# Fitting a minibinder to a Paenibacillus aspartyl protease

On the surface of this aspartyl protease from Paenibacillus, a loop bearing two neighbouring phenylalanines lies beside a short helix, several strands and a second loop. The patch mixes nonpolar side chains, acidic groups and exposed backbone, and a 63-residue minibinder covers it with two helices and the loop between them.

The target sequence, which may be one domain of the protein: MKIDYINGLLQTSITITYKGKSIVIDKLVIDTGASHSLLSADIVSLIDVFFENSDEIVNSYGIGGEESSYRKMFQRVQLGDFEILNFKLDIGALHEHLDIHGLIGLDLLIAANMIIDLNKLAIYPAIIN

The starting binder: SLERFVRNRSILLGKLESGQIDAKQAFDGLDIIIRQNAPGFTDEELRAMKQSVEEEIRRIASQ

All structures and binding changes described here come from computation, and none is a laboratory measurement. Each variant is built on the best design so far, called the baseline, and compared with it.

## Helix 1 and the phenylalanine loop

What does I11->H do in the binder's first helix? The modelled interface improves. Isoleucine rests against the target's F51, E52 and N53, and histidine keeps those contacts while adding a hydrogen bond to the backbone of N53. The binder's K15 also gains a hydrogen bond to the backbone of target D55. A ring that can both pack and hydrogen bond plausibly suits this exposed loop, and H11 enters the baseline.

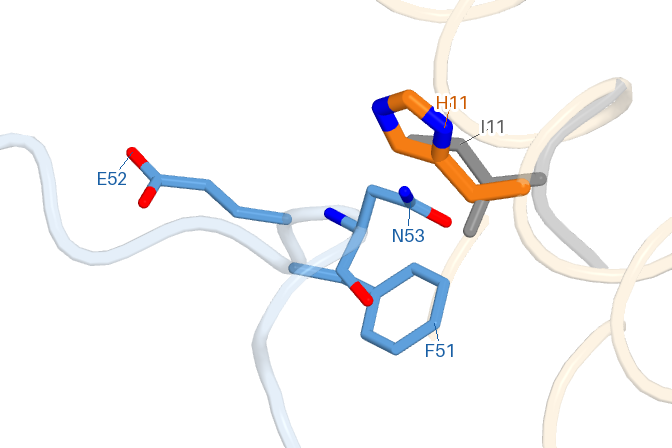
I11->H, with the old side chain in gray, the new one in orange and target residues F51, E52 and N53 in blue. These views use one predicted model apiece and draw its polar contacts as dashes; the text follows the consensus of the predictions, so the two can differ.

How does N8->Q, a turn earlier on the helix, fare? Predicted binding is sharply reduced. Asparagine lies against target F51 and hydrogen bonds to its backbone, whereas the glutamine variant cannot be placed reliably on the target. The extra methylene may put the amide out of register in this baseline, which keeps N8.

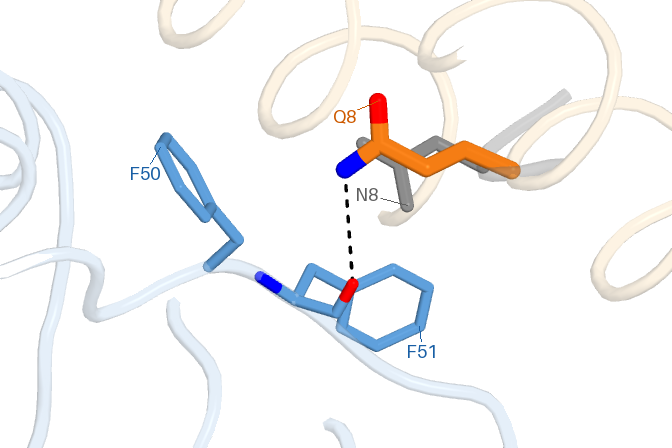
N8->Q beside the target's F50 and F51.

## Both helices, across the loops and strands

What follows from I32->V in helix 2? The substitution is predicted to impair binding severely. Isoleucine sits against the target's Y70 and G92, and with valine no dependable bound arrangement emerges. Valine is also branched and nonpolar but one carbon smaller, which suggests that isoleucine's reach matters. I32 stays.

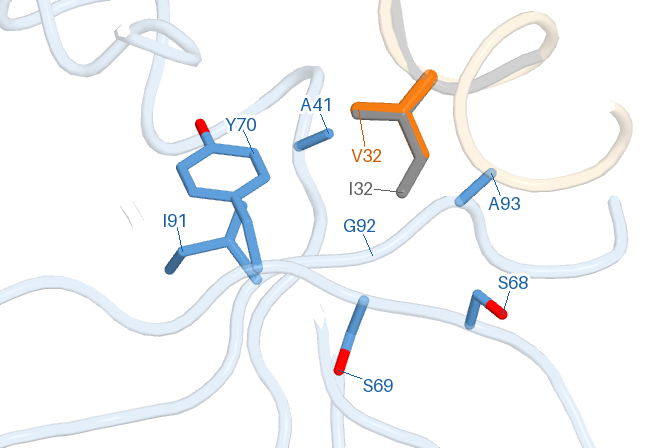
I32->V among target residues including Y70, G92 and A93.

What about the pair H11->I/D31->E, one substitution on each helix? Predicted binding is essentially unchanged. Isoleucine still touches the target's F51, E52 and N53 but gives up the backbone hydrogen bond. Glutamate reaches target A93, where aspartate has no lasting partner, and the binder's I32 and R35 pick up packing against target A93 and D42, respectively. Gains and losses may cancel, though the pair cannot establish that, and neither substitution is kept.

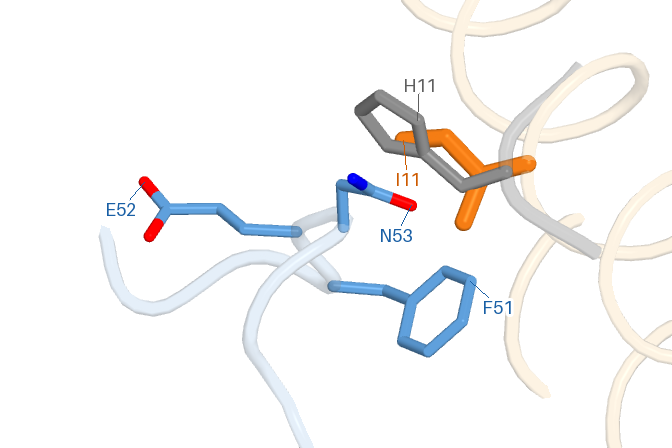
H11->I next to the target's F51, E52 and N53.

How does helix 2 respond to Q25->K? The modelled interface deteriorates badly. Glutamine hydrogen bonds to target N59, while the lysine variant has no trustworthy docking. Trading a neutral amide that can donate and accept hydrogen bonds for a longer, charged donor may be a poor match for this strand. The baseline retains Q25.

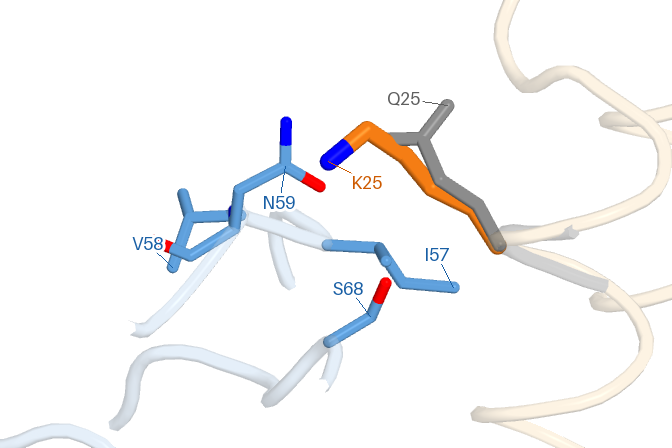
Q25->K, laid onto the earlier design's pose, near target I57, N59 and S68.

What is the effect of K15->F in helix 1? It is expected to reduce affinity greatly. Lysine does two jobs, lying against the target's F51 and I57 while hydrogen bonding to the backbone of N53 and D55. A phenyl ring could offer only the packing, which may be why the variant finds no convincing position. K15 remains.

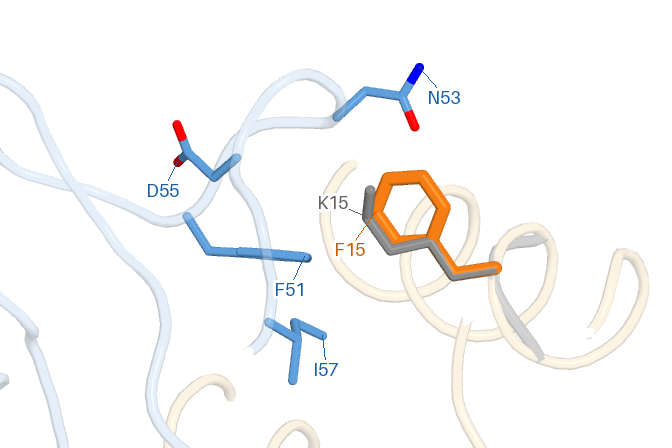
K15->F, superimposed on the earlier design's pose, with target F51, N53, D55 and I57.

And H11->L, on the same helix? Predicted binding falls steeply, so H11 is retained. Histidine's packing on the target loop and its bond to the N53 backbone give way to an uncertain placement. The missing bond is unlikely to be the whole story, because isoleucine lacks it too and still docks. Leucine's different branching may fit the loop less well.

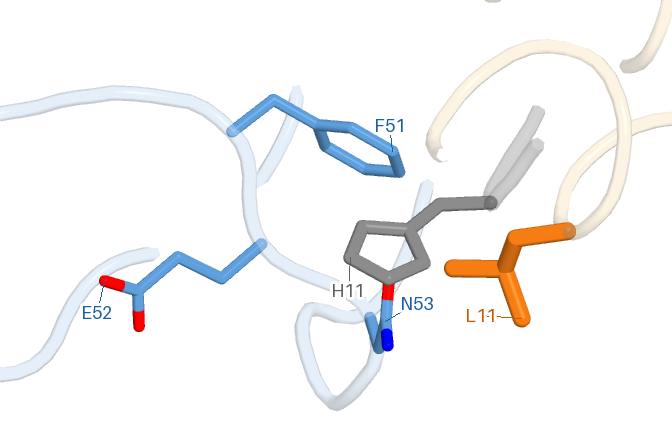
H11->L against target residues F51, E52 and N53.

## The middle of helix 2

What happens with G29->V? The modelled interface improves greatly. Glycine makes no consistent contact with the target, but valine meets both F51 and I57. It probably fills an empty space between these nonpolar side chains, and replacing a flexible glycine may also steady the helix. The baseline now carries V29 along with H11.

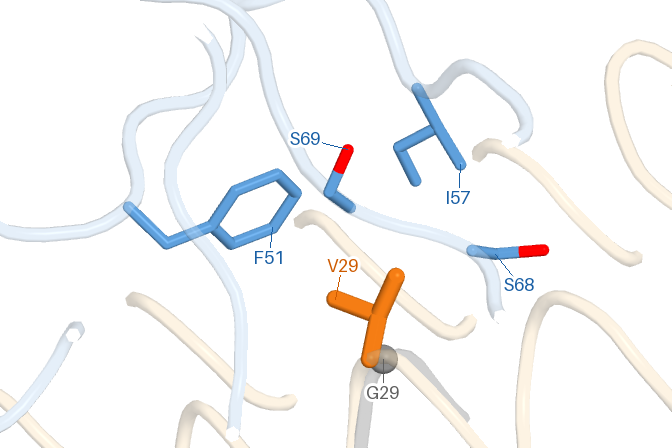
G29->V with the target's F51, I57, S68 and S69.

What does V29->R do at the same site? A large loss of affinity is predicted. Valine's contacts with target F51 and I57 are replaced by no reliable pose at all. A long, charged side chain is presumably hard to bury in a space that suits a compact hydrocarbon, and V29 stays.

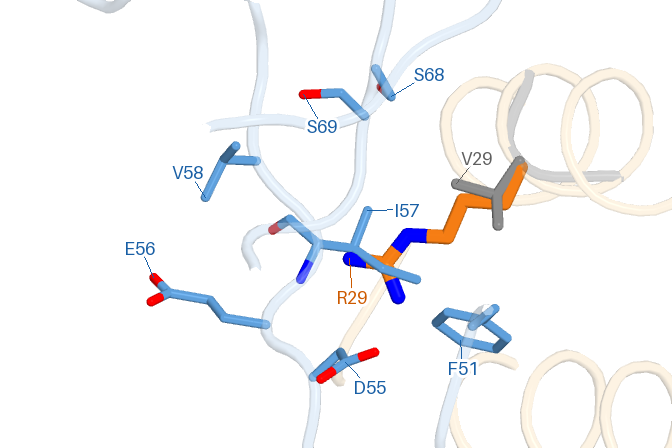
V29->R, overlaid on the earlier design's pose, amid target residues including F51, D55 and I57.

## Around the central patch

How does R4->F/R35->H, which alters both helices, turn out? Predicted binding is much reduced. R4 leans on target F50, whereas phenylalanine finds no steady partner. R35 forms a salt bridge with target D42, touches A93 and hydrogen bonds to the backbone of L94, while the shorter, mostly neutral histidine merely rests against D42 and A93. The binder's N8 also loses its packing on target F51, although Q25 gains a bond to target N59. Either substitution could be responsible, and both arginines are kept.

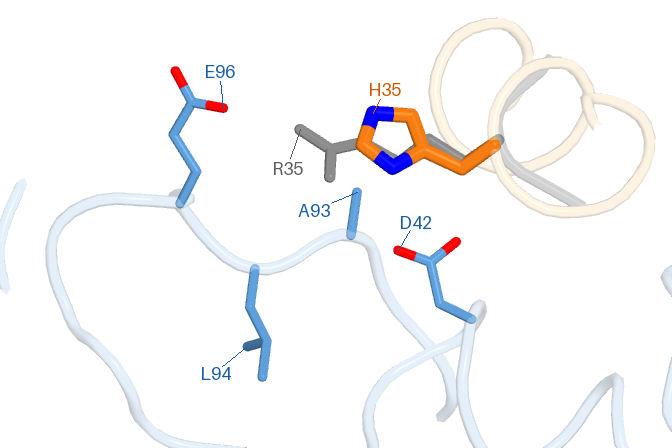
R35->H near the target's D42, A93, L94 and E96.

What comes of I32->S in helix 2? It is predicted to impair binding. In this baseline isoleucine covers the target's Y70, G92 and A93, and serine exchanges that packing for a hydrogen bond to the A93 backbone. Binder Q25 gains a bond to target N59, and binder Q36 a contact with target S45, but these apparently do not repay the lost nonpolar surface. As with valine, a smaller residue fails to displace I32.

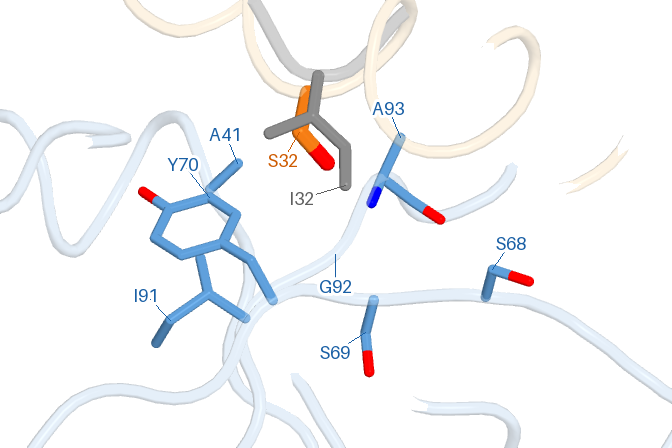
I32->S surrounded by target residues including Y70, G92 and A93.

How does I21->E play out in the loop between the helices? The modelled interface deteriorates. Isoleucine nestles against target I57, which glutamate only grazes. The binder's K15 loses its packing on target F51 and I57 and its bond to the N53 backbone, and binder D28 ends up near the like charge of target E67. A new salt bridge from binder R7 to target E52 does not offset this. I57 seems to prefer a nonpolar neighbour, and I21 remains.

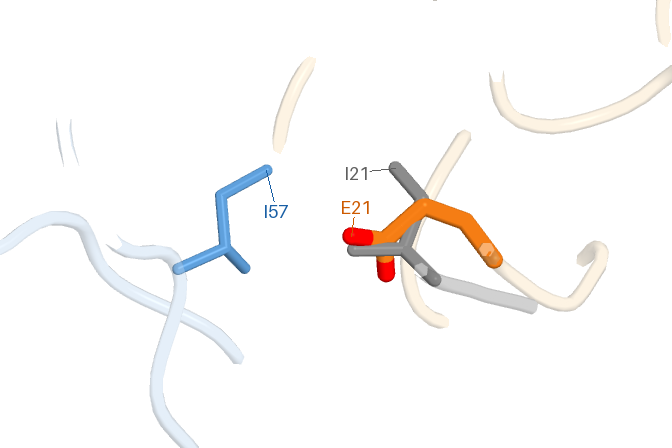
I21->E beside target I57.

## Along the face of helix 1

What does R4->W bring near the start of the helix? It is expected to reduce affinity. Tryptophan lies against target F50 as arginine does, but binder N8 loses its hydrogen bond to the backbone of target F51, while Q25 gains one to target N59. The bulky ring may nudge the helix out of place, and the variant is set aside.

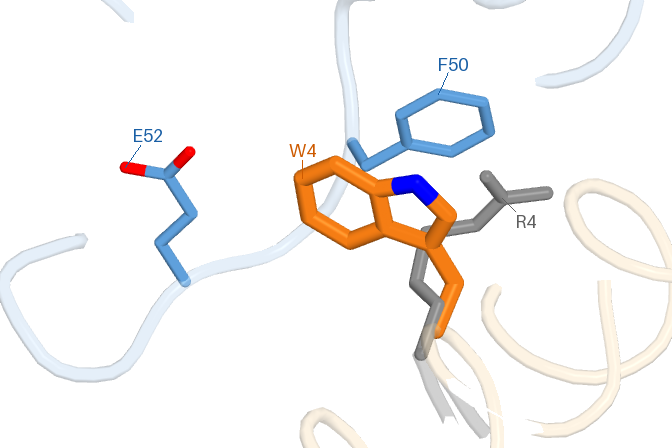
R4->W with the target's F50 and E52.

And R4->Y? Predicted binding is reduced here too. Tyrosine preserves the contact with target F50 and adds a hydrogen bond to the F51 backbone. Binder Q25 again bonds to target N59, while binder K15 loses its packing on target F51. These contacts do not clearly explain the decline, a reminder that extra hydrogen bonds need not make a better design. R4 stays.

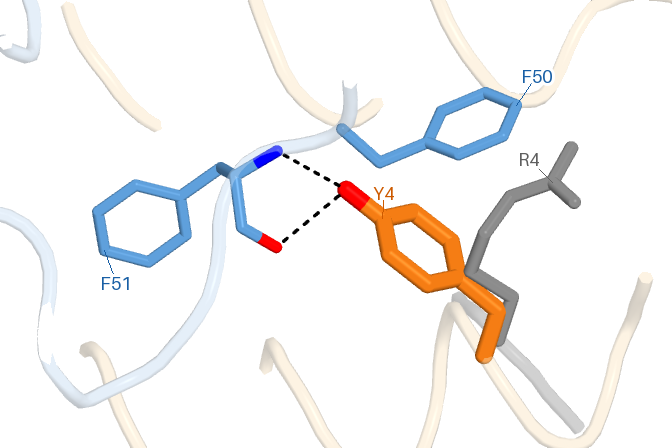
R4->Y next to target F50 and F51.

What is the result of L12->K, midway along the helix? The modelled interface deteriorates sharply. Leucine only brushes the target's F51 and I57, yet the lysine variant cannot be docked with confidence. Such light contact explains little on its own. Lysine may bring charge too near the nonpolar patch or disturb the binder's own packing. L12 is kept.

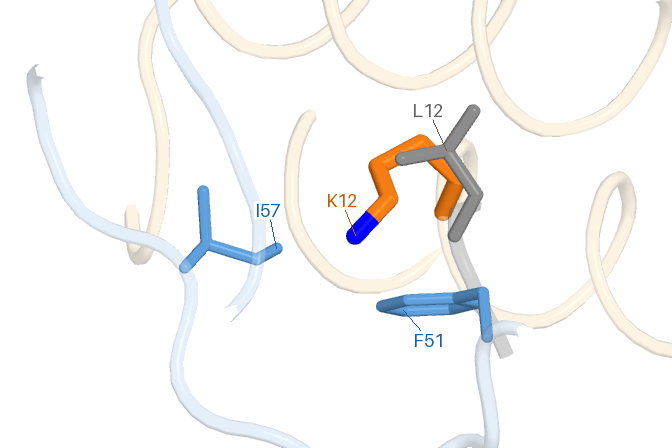
L12->K, placed on the earlier design's pose, near target F51 and I57.

What happens when N8->Q/H11->I are made together? The pair is predicted to improve binding, and both substitutions join the baseline. Glutamine keeps the hydrogen bond to the backbone of target F51 but not asparagine's packing there. Isoleucine touches the target's F51, E52 and N53 just as histidine does, and binder K15 loses contact with target I57.

The contacts offer no obvious reason for the gain, but the setting differs from before. Histidine no longer bonds to the N53 backbone in the V29 baseline, so it may have less to lose. Q8, so damaging in the earlier prediction, now has both I11 and V29 for company, and either could change how it fits. Neither substitution can be credited alone.

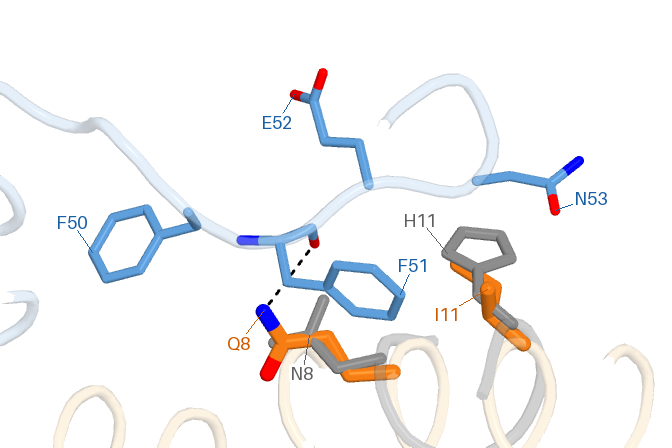
N8->Q/H11->I along the target's F50, F51, E52 and N53.

How does R4->N fare in this setting? It is expected to lower affinity, so the baseline stands. Arginine lies against target F50, but the shorter asparagine hardly reaches it, and the salt bridge between binder R35 and target D42 also disappears. Since tryptophan and tyrosine reach F50 and still fall short, arginine's flexibility or charge may matter along with its length.

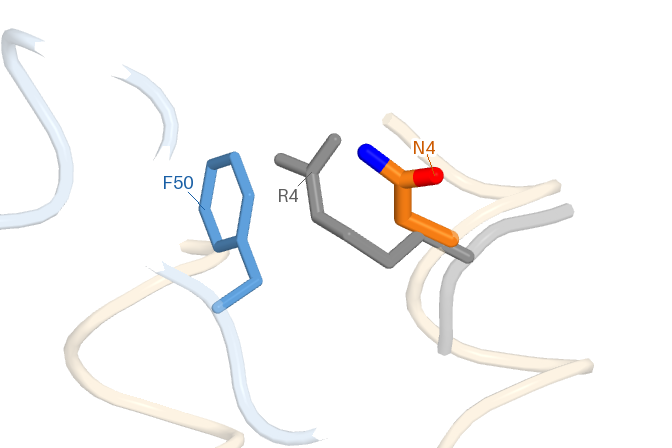
R4->N beside target F50.

## The whole interface

The best design carries N8->Q/G29->V, with position 11 back at its original isoleucine. Its interface is modelled with confidence, and its predicted binding is far better than that of the starting binder.

Its sequence: SLERFVRQRSILLGKLESGQIDAKQAFDVLDIIIRQNAPGFTDEELRAMKQSVEEEIRRIASQ

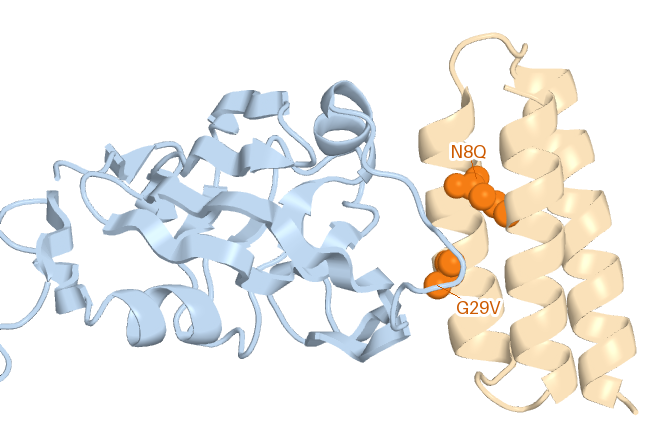
The final complex, with the target in pale blue, the binder in pale orange and the side chains that differ from the start as orange spheres.

The predictions favor a binder that covers the target's F51 and I57 with well-fitted nonpolar side chains. Valine at binder position 29 is the clearest gain, supported by I33 against F51, I21 against I57 and L12 nearby. A second patch, the target's Y70, G92 and A93, is better served by isoleucine at position 32 than by valine or serine.

Around these patches, the favored polar residues often reach the target's backbone. Binder Q8 bonds to target F51, K15 to target N53, and D28 to target S68, while Q36 bonds to target A41, V49 and the side chain of Y70. Binder R35 pairs with target D42, and R4 lies against target F50. D28, I33 and Q36 are never varied and R35 is never varied alone, so their importance is inferred mainly from their contacts. Position 11 accepts isoleucine or histidine depending on the rest of the design, and is best judged together with position 8.

The predictions argue against new charges at binder positions 12, 21, 25 and 29, a smaller residue at 32, leucine at 11, phenylalanine at 15, and aromatic or short replacements for R4. They favor filling the space beside the target's nonpolar residues while keeping the long polar side chains that hold the rim.